Client: Which surface of the target does the binder cover?

Consultant: A mostly helical face of a DUF1654 domain-containing protein from Halomonas, where hydrophobic side chains lie among polar and charged ones. The 68-residue minibinder covers it mainly with helix 1, supported by helix 3. All structures and binding effects here are computed predictions, not measurements.

Client: Here is the target: MDQHTPTSYEQLGRRVQQQLAAATRRQQYQLTLAPWPDDDPADWERLLEEFETHGNVDITRLETGEVLIRWNPAEAVCR

And the starting binder: MSARLRSRYWLVLLIFRTIVSTYLRSRGLERAARELEREVERAAERVESAEELMRRARRIARRIAARN

In silico complex, binder last:
């Protein structure tokens, strides 16, 4: 049992990563994210804080509790 | 797994790497995408601050994109 069980924060991050990758493959550079009922609210807030502080994405918090994320991968590699 | 523990910003870096590598793959640049992933992972093992890691990751992405 030396496999590391991913923490809830790591599970949340992996899920968001997969959603972003799928959108990028379809050349859709925006995504609306919502926390799932099983997500720890503290993890969700940590994720948003990290995006706002160090991410290369634009974040808009919606009144529904969802978050709109927008990015431009061509801009990230050209600048 | 010290890279994951030393950076509470590893998630943002992971997502940045994923966005750029997926973009490269969508343009048919599979070798460049793999190179990006490896170089970012290697940088993550040596850097001790999130700001420096993000700066290096952006530099790696720009260098690889300029070649392709």
């Amino acid at each position: 049992m030396d496999q590391h069980t991913p923490t809830s924060y790591e599970q949340l991050g992996r899920r968001v990563q997969q959603q972003l990758a799928a959108a990028t493959r379809r050349q859709q550079y925006q995504l609306t994210l919502a926390p799932w009922p099983d997500d720890d609210p503290a993890d969700w807030e940590r994720l948003l804080e990290e995006f706002e502080t160090h991410g290369n994405v634009d974040i808009t918090r919606l009144e529904t509790g969802e978050v709109l994320i927008r990015w431009n991968p061509a801009e990230a590699v050209c600048r | 797994m010290s890279a994951r523990l030393r950076s509470r910003y590893w998630l943002v870096l992971l997502i940045f790497r994923t966005i750029v590598s997926t973009y490269l793959r969508s343009r048919g640049l599979e070798r460049a995408a793999r190179e990006l992933e490896r170089e970012v992972e290697r940088a993550a093992e040596r850097v001790e601050s999130a700001e420096e890691l993000m700066r290096r990751a952006r530099r790696i992405a720009r260098r690889i994109a300029a070649r392709n």

What comes of changing binder Tyr9 to Phe?

Consultant: It scores level with the start and is not kept. This loop tyrosine only grazes target Glu50, and phenylalanine finds no lasting partner in this variant.

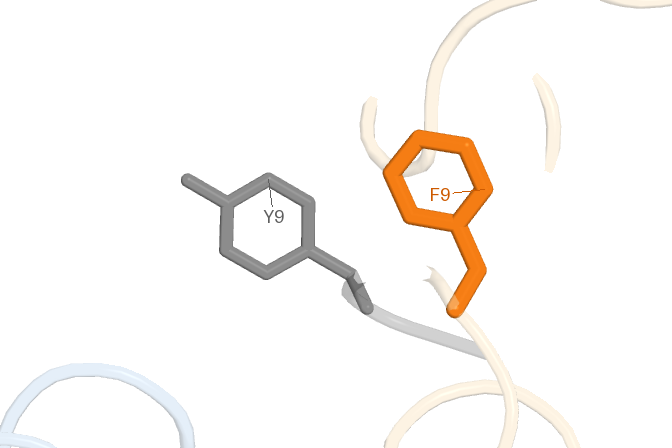
Tyr9 to Phe, with the old binder overlaid on the new pose, the old side chain gray and the new orange; target residues, blue elsewhere, are too distant to draw. The close-ups each come from a single predicted structure, whose polar contacts are dashed; the text counts only contacts that most of the models share.

Client: And Val12 to Lys, in helix 1?

Consultant: The modelled interface improves greatly, making this the best design so far. Valine rests against target Glu50 and His54. Lysine keeps both contacts, forms a salt bridge with Glu50, and hydrogen-bonds to the side chain and backbone of target Thr53, while its own backbone bonds to His54. Its long carbon stem and charged tip seem well matched to this acidic, polar patch.

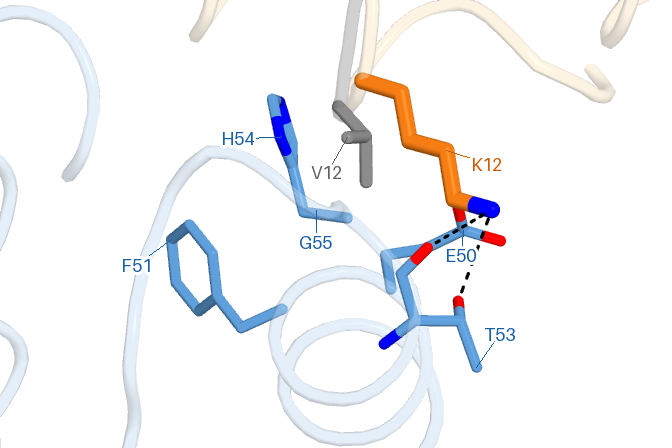
Val12 to Lys beside target Glu50, Thr53 and His54.

Client: With Lys12 carried forward, what about Arg8 to Trp?

Consultant: That scores below the best design so far. Either loop residue only skims target Arg46 and Glu50. The cost may be indirect: binder Lys12 loses its bond to the target Thr53 backbone, and binder Ile15 leaves target Gln17.

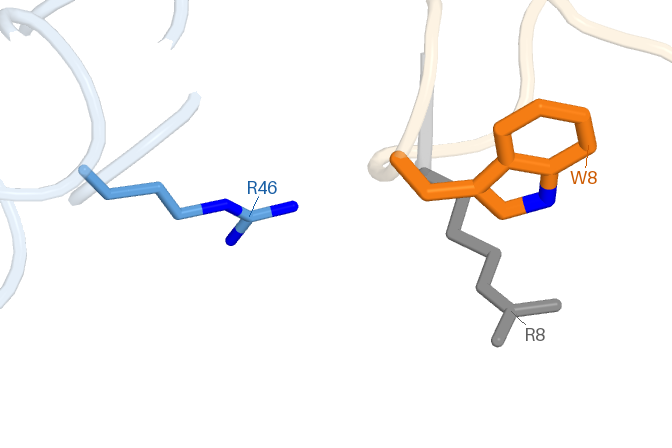
Arg8 to Trp near target Arg46.

Client: Suppose we combine Phe16 to Met, Ile19 to Glu and Arg62 to Asn.

Consultant: The combination is predicted to be severely damaging, and the binder cannot be placed reliably. Beforehand, Phe16 meets target His54 and Asn56, Ile19 meets target Trp71 and Pro73, and Arg62 bonds to the target Arg79 backbone. A charge facing those nonpolar tryptophan and proline rings is a plausible problem, but no single change can be blamed.

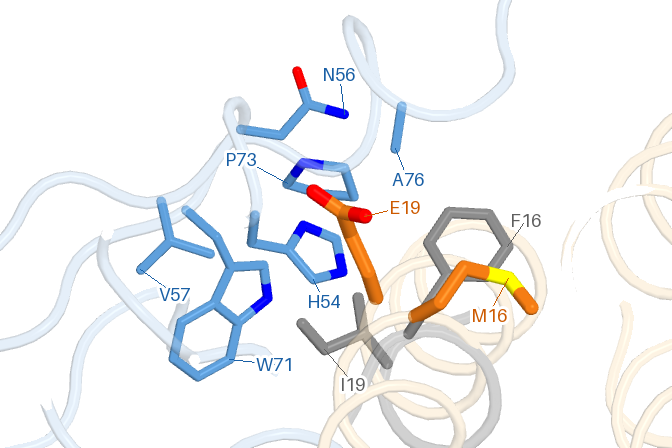
Ile19 to Glu and Phe16 to Met, with target His54, Asn56, Trp71 and Pro73.

Client: How does Thr22 to Asp fare?

Consultant: The modelled interface deteriorates. From helix 1, threonine touches target Ala21, Thr24 and Arg25. Aspartate retains only Thr24 and forms no salt bridge with Arg25. Binder Lys12 also loses its bond to the target Thr53 backbone, which may contribute in this design.

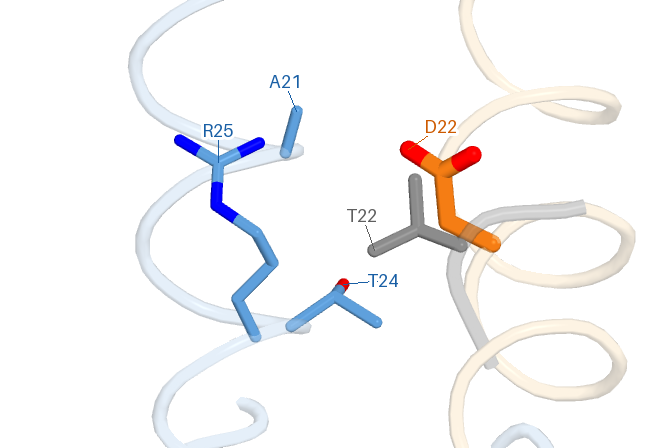
Thr22 to Asp beside target Ala21, Thr24 and Arg25.

Client: What about Thr22 to Asp with Ser26 to Gln and Glu51 to Arg?

Consultant: This scores below the best design so far. Gln26, in helix 1, reaches target Thr24 where serine had no partner, but neither Asp22 nor Arg51 holds a target contact. Binder Leu11 also parts from target Leu47, so lost packing may outweigh the gain.

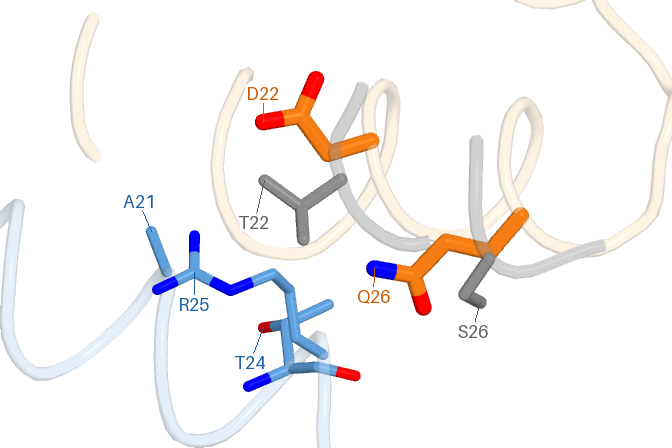
Thr22 to Asp and Ser26 to Gln, with target Ala21, Thr24 and Arg25.

Client: And just Thr22 to Asp with Ser26 to Gln?

Consultant: The pair is predicted to be damaging too. Gln26 hydrogen-bonds to the target Thr24 backbone, but Asp22 hardly reaches the surface, and binder Leu11 loses target Tyr9 and Leu47. The setback evidently does not require Arg51.

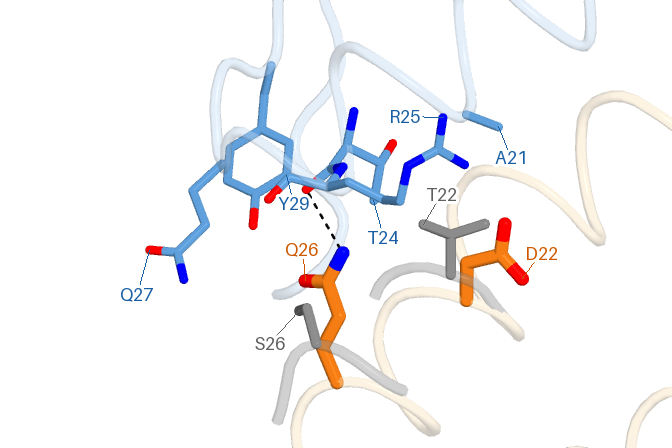
Thr22 to Asp and Ser26 to Gln near target Thr24, Gln27 and Tyr29.

Client: What happens with Thr18 to Ser and Ala61 to Val?

Consultant: The variant scores far below the best design so far, with no dependable bound arrangement. Thr18 hydrogen-bonds to target Gln17 and touches target Ala21, while Ala61, in helix 3, brushes target Val77. Losing threonine's methyl group or adding valine's bulk could each disturb the fit.

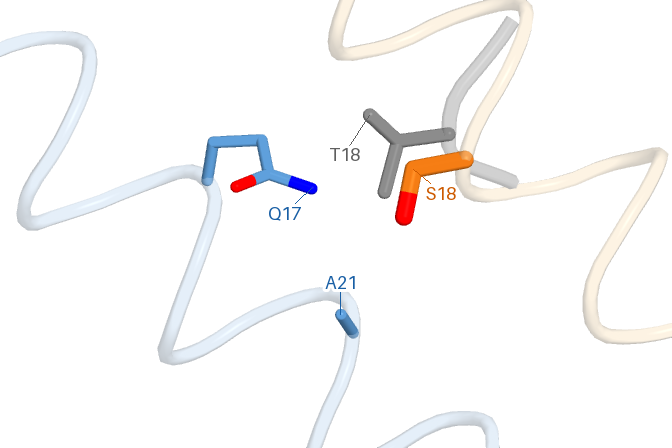
Thr18 to Ser beside target Gln17 and Ala21.

Client: Take Leu14 to Gln together with Tyr23 to Met.

Consultant: That is predicted to be highly damaging, leaving the binder's position uncertain. Leu14 lies against target Arg14 and Gln17, and Tyr23 against target Pro73 and Ala74. Helix 1 gives up both a hydrophobic side chain and an aromatic ring, and their effects cannot be separated here.

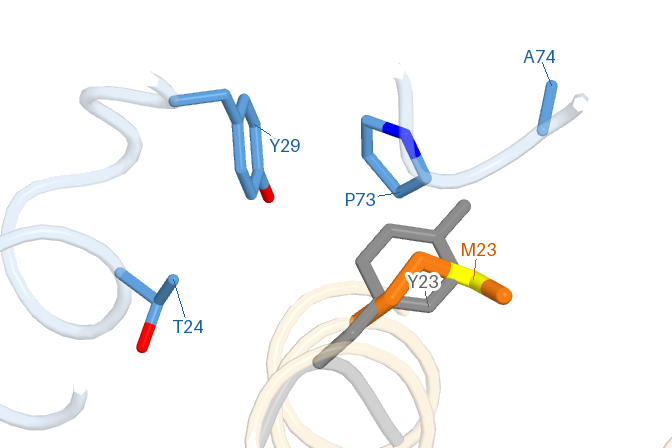
Tyr23 to Met, with target Thr24, Tyr29, Pro73 and Ala74.

Client: What does Lys12 to Leu do?

Consultant: The modelled interface deteriorates sharply. Leucine still touches target His54, but the salt bridge to target Glu50 and the hydrogen bonds to target Thr53 vanish. This suggests that hydrophobic bulk cannot replace lysine's amino group.

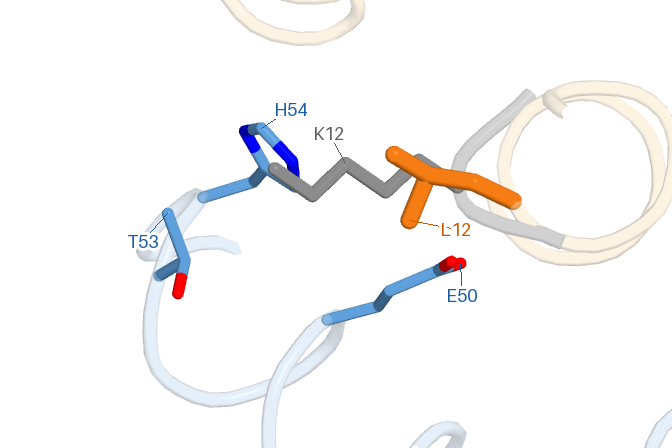
Lys12 to Leu beside target Glu50, Thr53 and His54.

Client: And next door, Leu11 to Met?

Consultant: It is predicted to be tolerated, with no real gain, so leucine stays. Both contact target Tyr9, Gly13, Leu47 and Glu50. The site appears to accept either of these similarly sized nonpolar side chains.

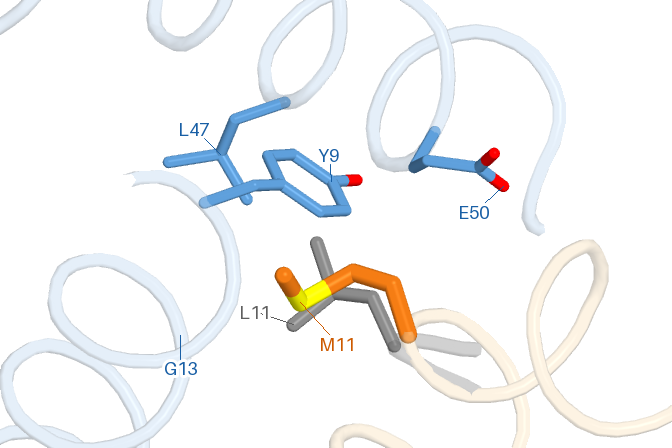
Leu11 to Met among target Tyr9, Gly13, Leu47 and Glu50.

Client: How about Lys12 to Tyr?

Consultant: It scores far below the best design so far, and no trustworthy placement emerges. Tyrosine can donate a hydrogen bond, but its rigid, uncharged ring probably cannot serve target Glu50 and Thr53 as lysine does.

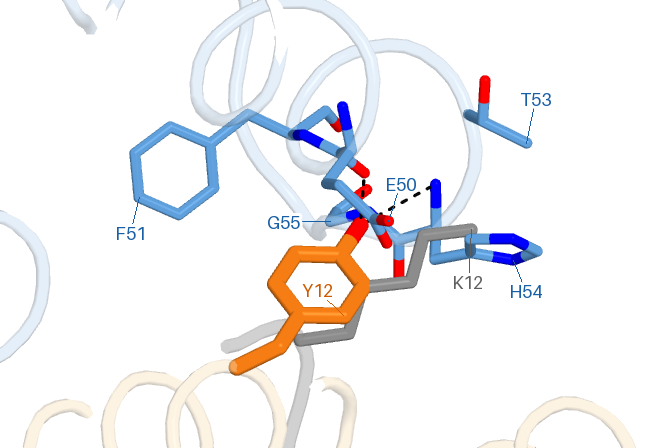
Lys12 to Tyr near target Glu50, Thr53 and His54.

Client: Consider Thr22 to Asp, Ser26 to Gln and Asn68 to Gln.

Consultant: The modelled interface deteriorates greatly. Gln26 bonds to target Tyr29 and the target Thr24 backbone, while Asp22 makes only glancing contact and binder Ser7 loses its bond to target Arg46. The binder's terminal residue has no lasting contact in either form, so the contacts do not explain the size of the drop.

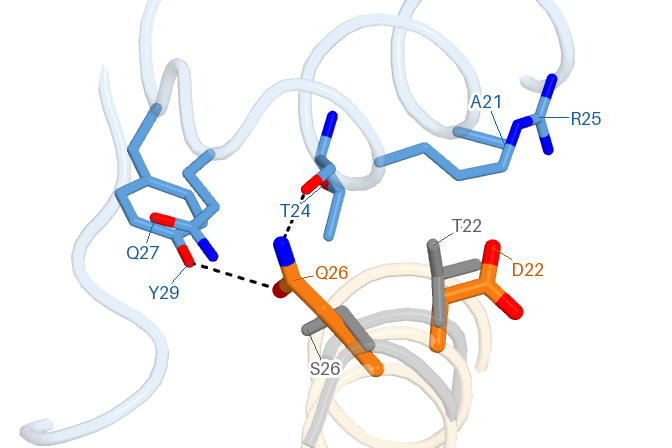
Thr22 to Asp and Ser26 to Gln, with target Ala21, Thr24 and Tyr29.

Client: What if Lys12 to Leu comes with Arg58 to Gln?

Consultant: Together they are predicted to be very damaging. Leu12 again keeps only target His54. In helix 3, Gln58 preserves arginine's hydrogen bond to target Asn56, but not the one to the His54 backbone. Since Leu12 alone is so costly, glutamine's share is unclear.

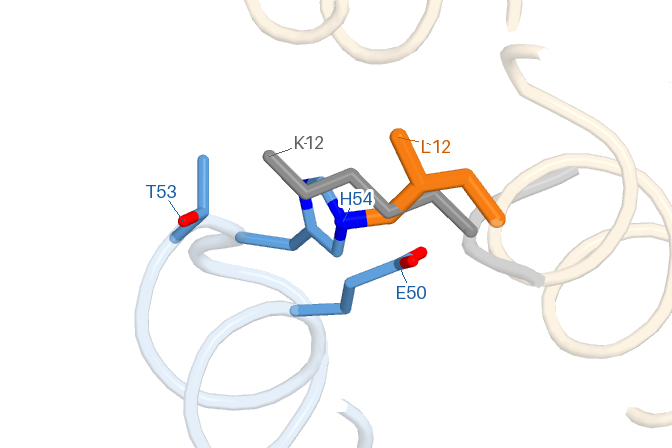
Lys12 to Leu, with target Glu50, Thr53 and His54.

Client: And Tyr23 to Ile by itself?

Consultant: That scores far below the best design so far, with no reliable model of the complex. Tyrosine's flat ring lies on target Pro73 and Ala74, and aromatic rings often pair well with proline. The shorter, branched isoleucine probably cannot reproduce that fit.

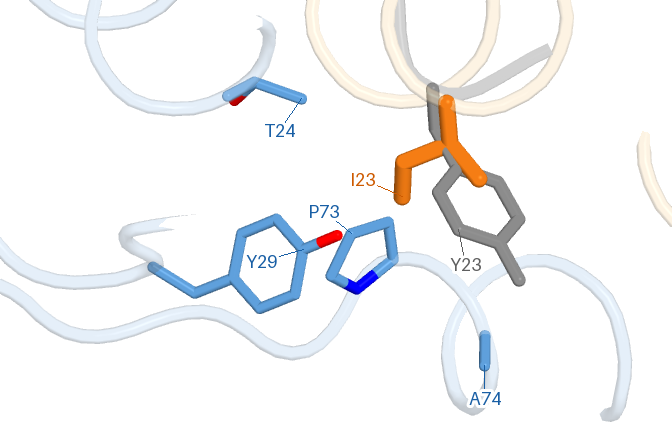
Tyr23 to Ile, overlaid on the earlier design's pose, near target Pro73 and Ala74.

Client: What about Tyr9 to Phe, Leu13 to Ala and Ser26 to Gln?

Consultant: The modelled interface improves, and all three join the best design so far. Binder Phe9 settles against target Tyr9, Glu10, Gly13 and Arg14, where the old tyrosine had no stable contact. Gln26 touches target Gln27 and hydrogen-bonds to target Tyr29 and the target Arg25 backbone. Neither Leu13 nor Ala13 engages the target. Coverage thus extends at both ends of helix 1, but no change earns sole credit, and Phe9 alone was neutral in the starting design.

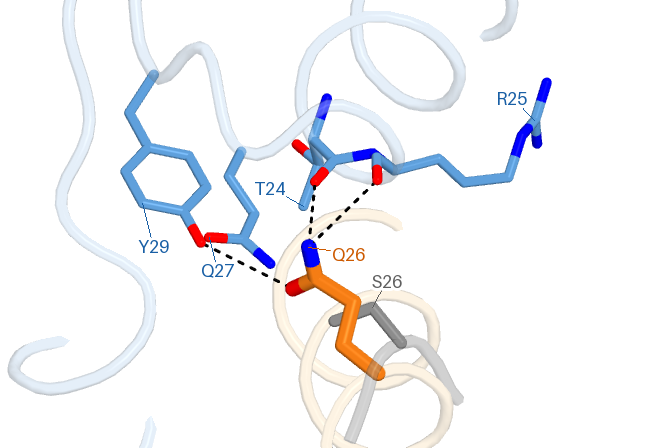
Ser26 to Gln beside target Arg25, Gln27 and Tyr29.

Client: From that design, how do Arg6 to Tyr and Arg62 to Phe fare?

Consultant: They are predicted to be strongly damaging. In the loop, Arg6 only grazes target His4, whereas Tyr6 reaches target Glu10 and Arg14. Phe62 still touches target Arg79 but cannot hydrogen-bond to its backbone. That lost bond, or the removal of positive charges, may outweigh the added packing.

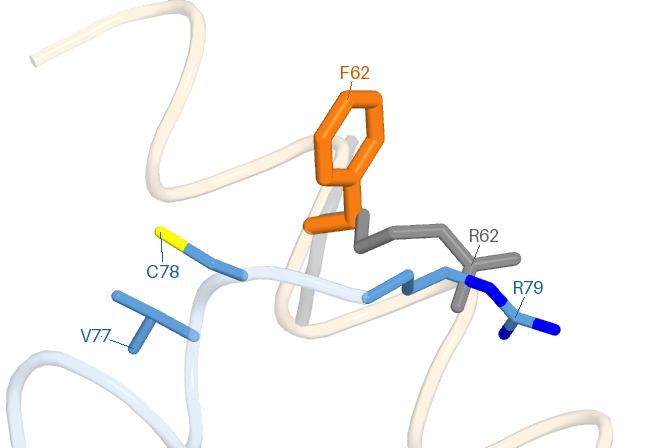
Arg62 to Phe near target Val77, Cys78 and Arg79.

Client: And Phe9 to His with Lys12 to Leu?

Consultant: The modelled interface deteriorates steeply. His9 leaves phenylalanine's patch and bonds to target Glu50. Leu12 lies against target Glu50, Phe51 and His54 without lysine's polar bonds. That fits the other Leu12 variants, though histidine may add to the cost.

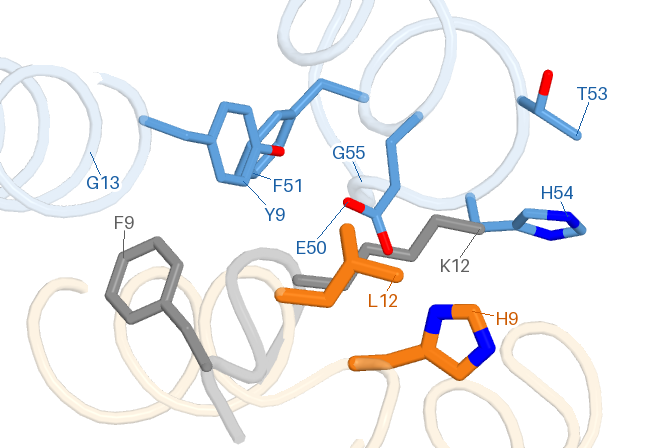
Lys12 to Leu and Phe9 to His, with target Tyr9, Gly13, Glu50 and His54.

Client: What comes of Thr22 to Asp with Val47 to Ala?

Consultant: The pair is predicted to be advantageous, and both are kept. The contacts do not show why. Asp22 keeps target Thr24 but loses target Arg25, and binder position 47, in a loop, has no lasting target contact either way. Asp22 scored below threonine earlier, so Ala47 or the changes since adopted may make the difference.

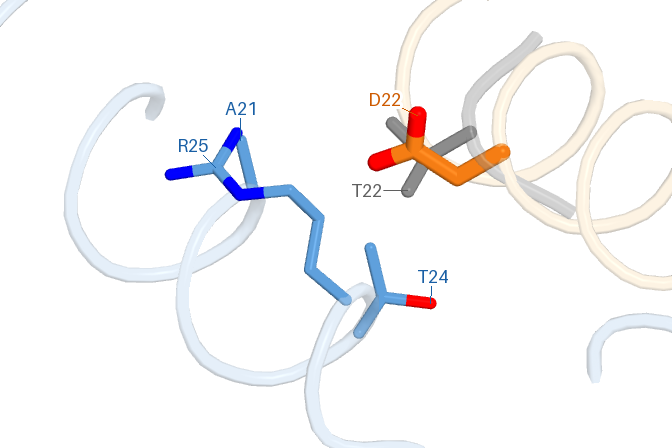
Thr22 to Asp near target Ala21, Thr24 and Arg25.

Client: Which design is best overall?

Consultant: That one, carrying Phe9, Lys12, Ala13, Asp22, Gln26 and Ala47. It scores far above the start, with a confidently predicted interface. Its sequence is: MSARLRSRFWLKALIFRTIVSDYLRQRGLERAARELEREVERAAERAESAEELMRRARRIARRIAARN

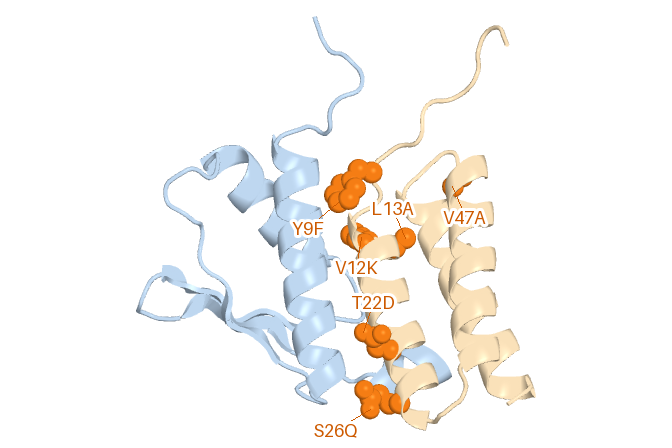
The final complex, with the target pale blue, the binder pale orange and side chains that differ from the start as orange spheres.

Client: So what does this target want from a binder?

Consultant: Most clearly, the predictions favor lysine at binder position 12, facing target Glu50, Thr53 and His54. Its hydrogen bonds persist in the final model, although the salt bridge is no longer evident. They also favor keeping binder Tyr23 against target Pro73 and Ala74.

Nonpolar residues carry much of the remaining modelled interface: binder Leu11, or methionine, meets target Leu47; Ile15 meets target Leu20 and Phe51; Phe16 meets target Ala76; Ile19 meets target Trp71 and Pro73; and Val20 meets target Val77. Binder Thr18 and Arg58 add hydrogen bonds to target Gln17 and Asn56, respectively. At the edges, binder Phe9, Asp22 and Gln26 are favored only in particular combinations.

The predictions argue against leucine or tyrosine at binder position 12, isoleucine at 23 and tryptophan at 8. Less certainly, because those changes come bundled with others, they discourage a charge at 19 or replacing Arg62.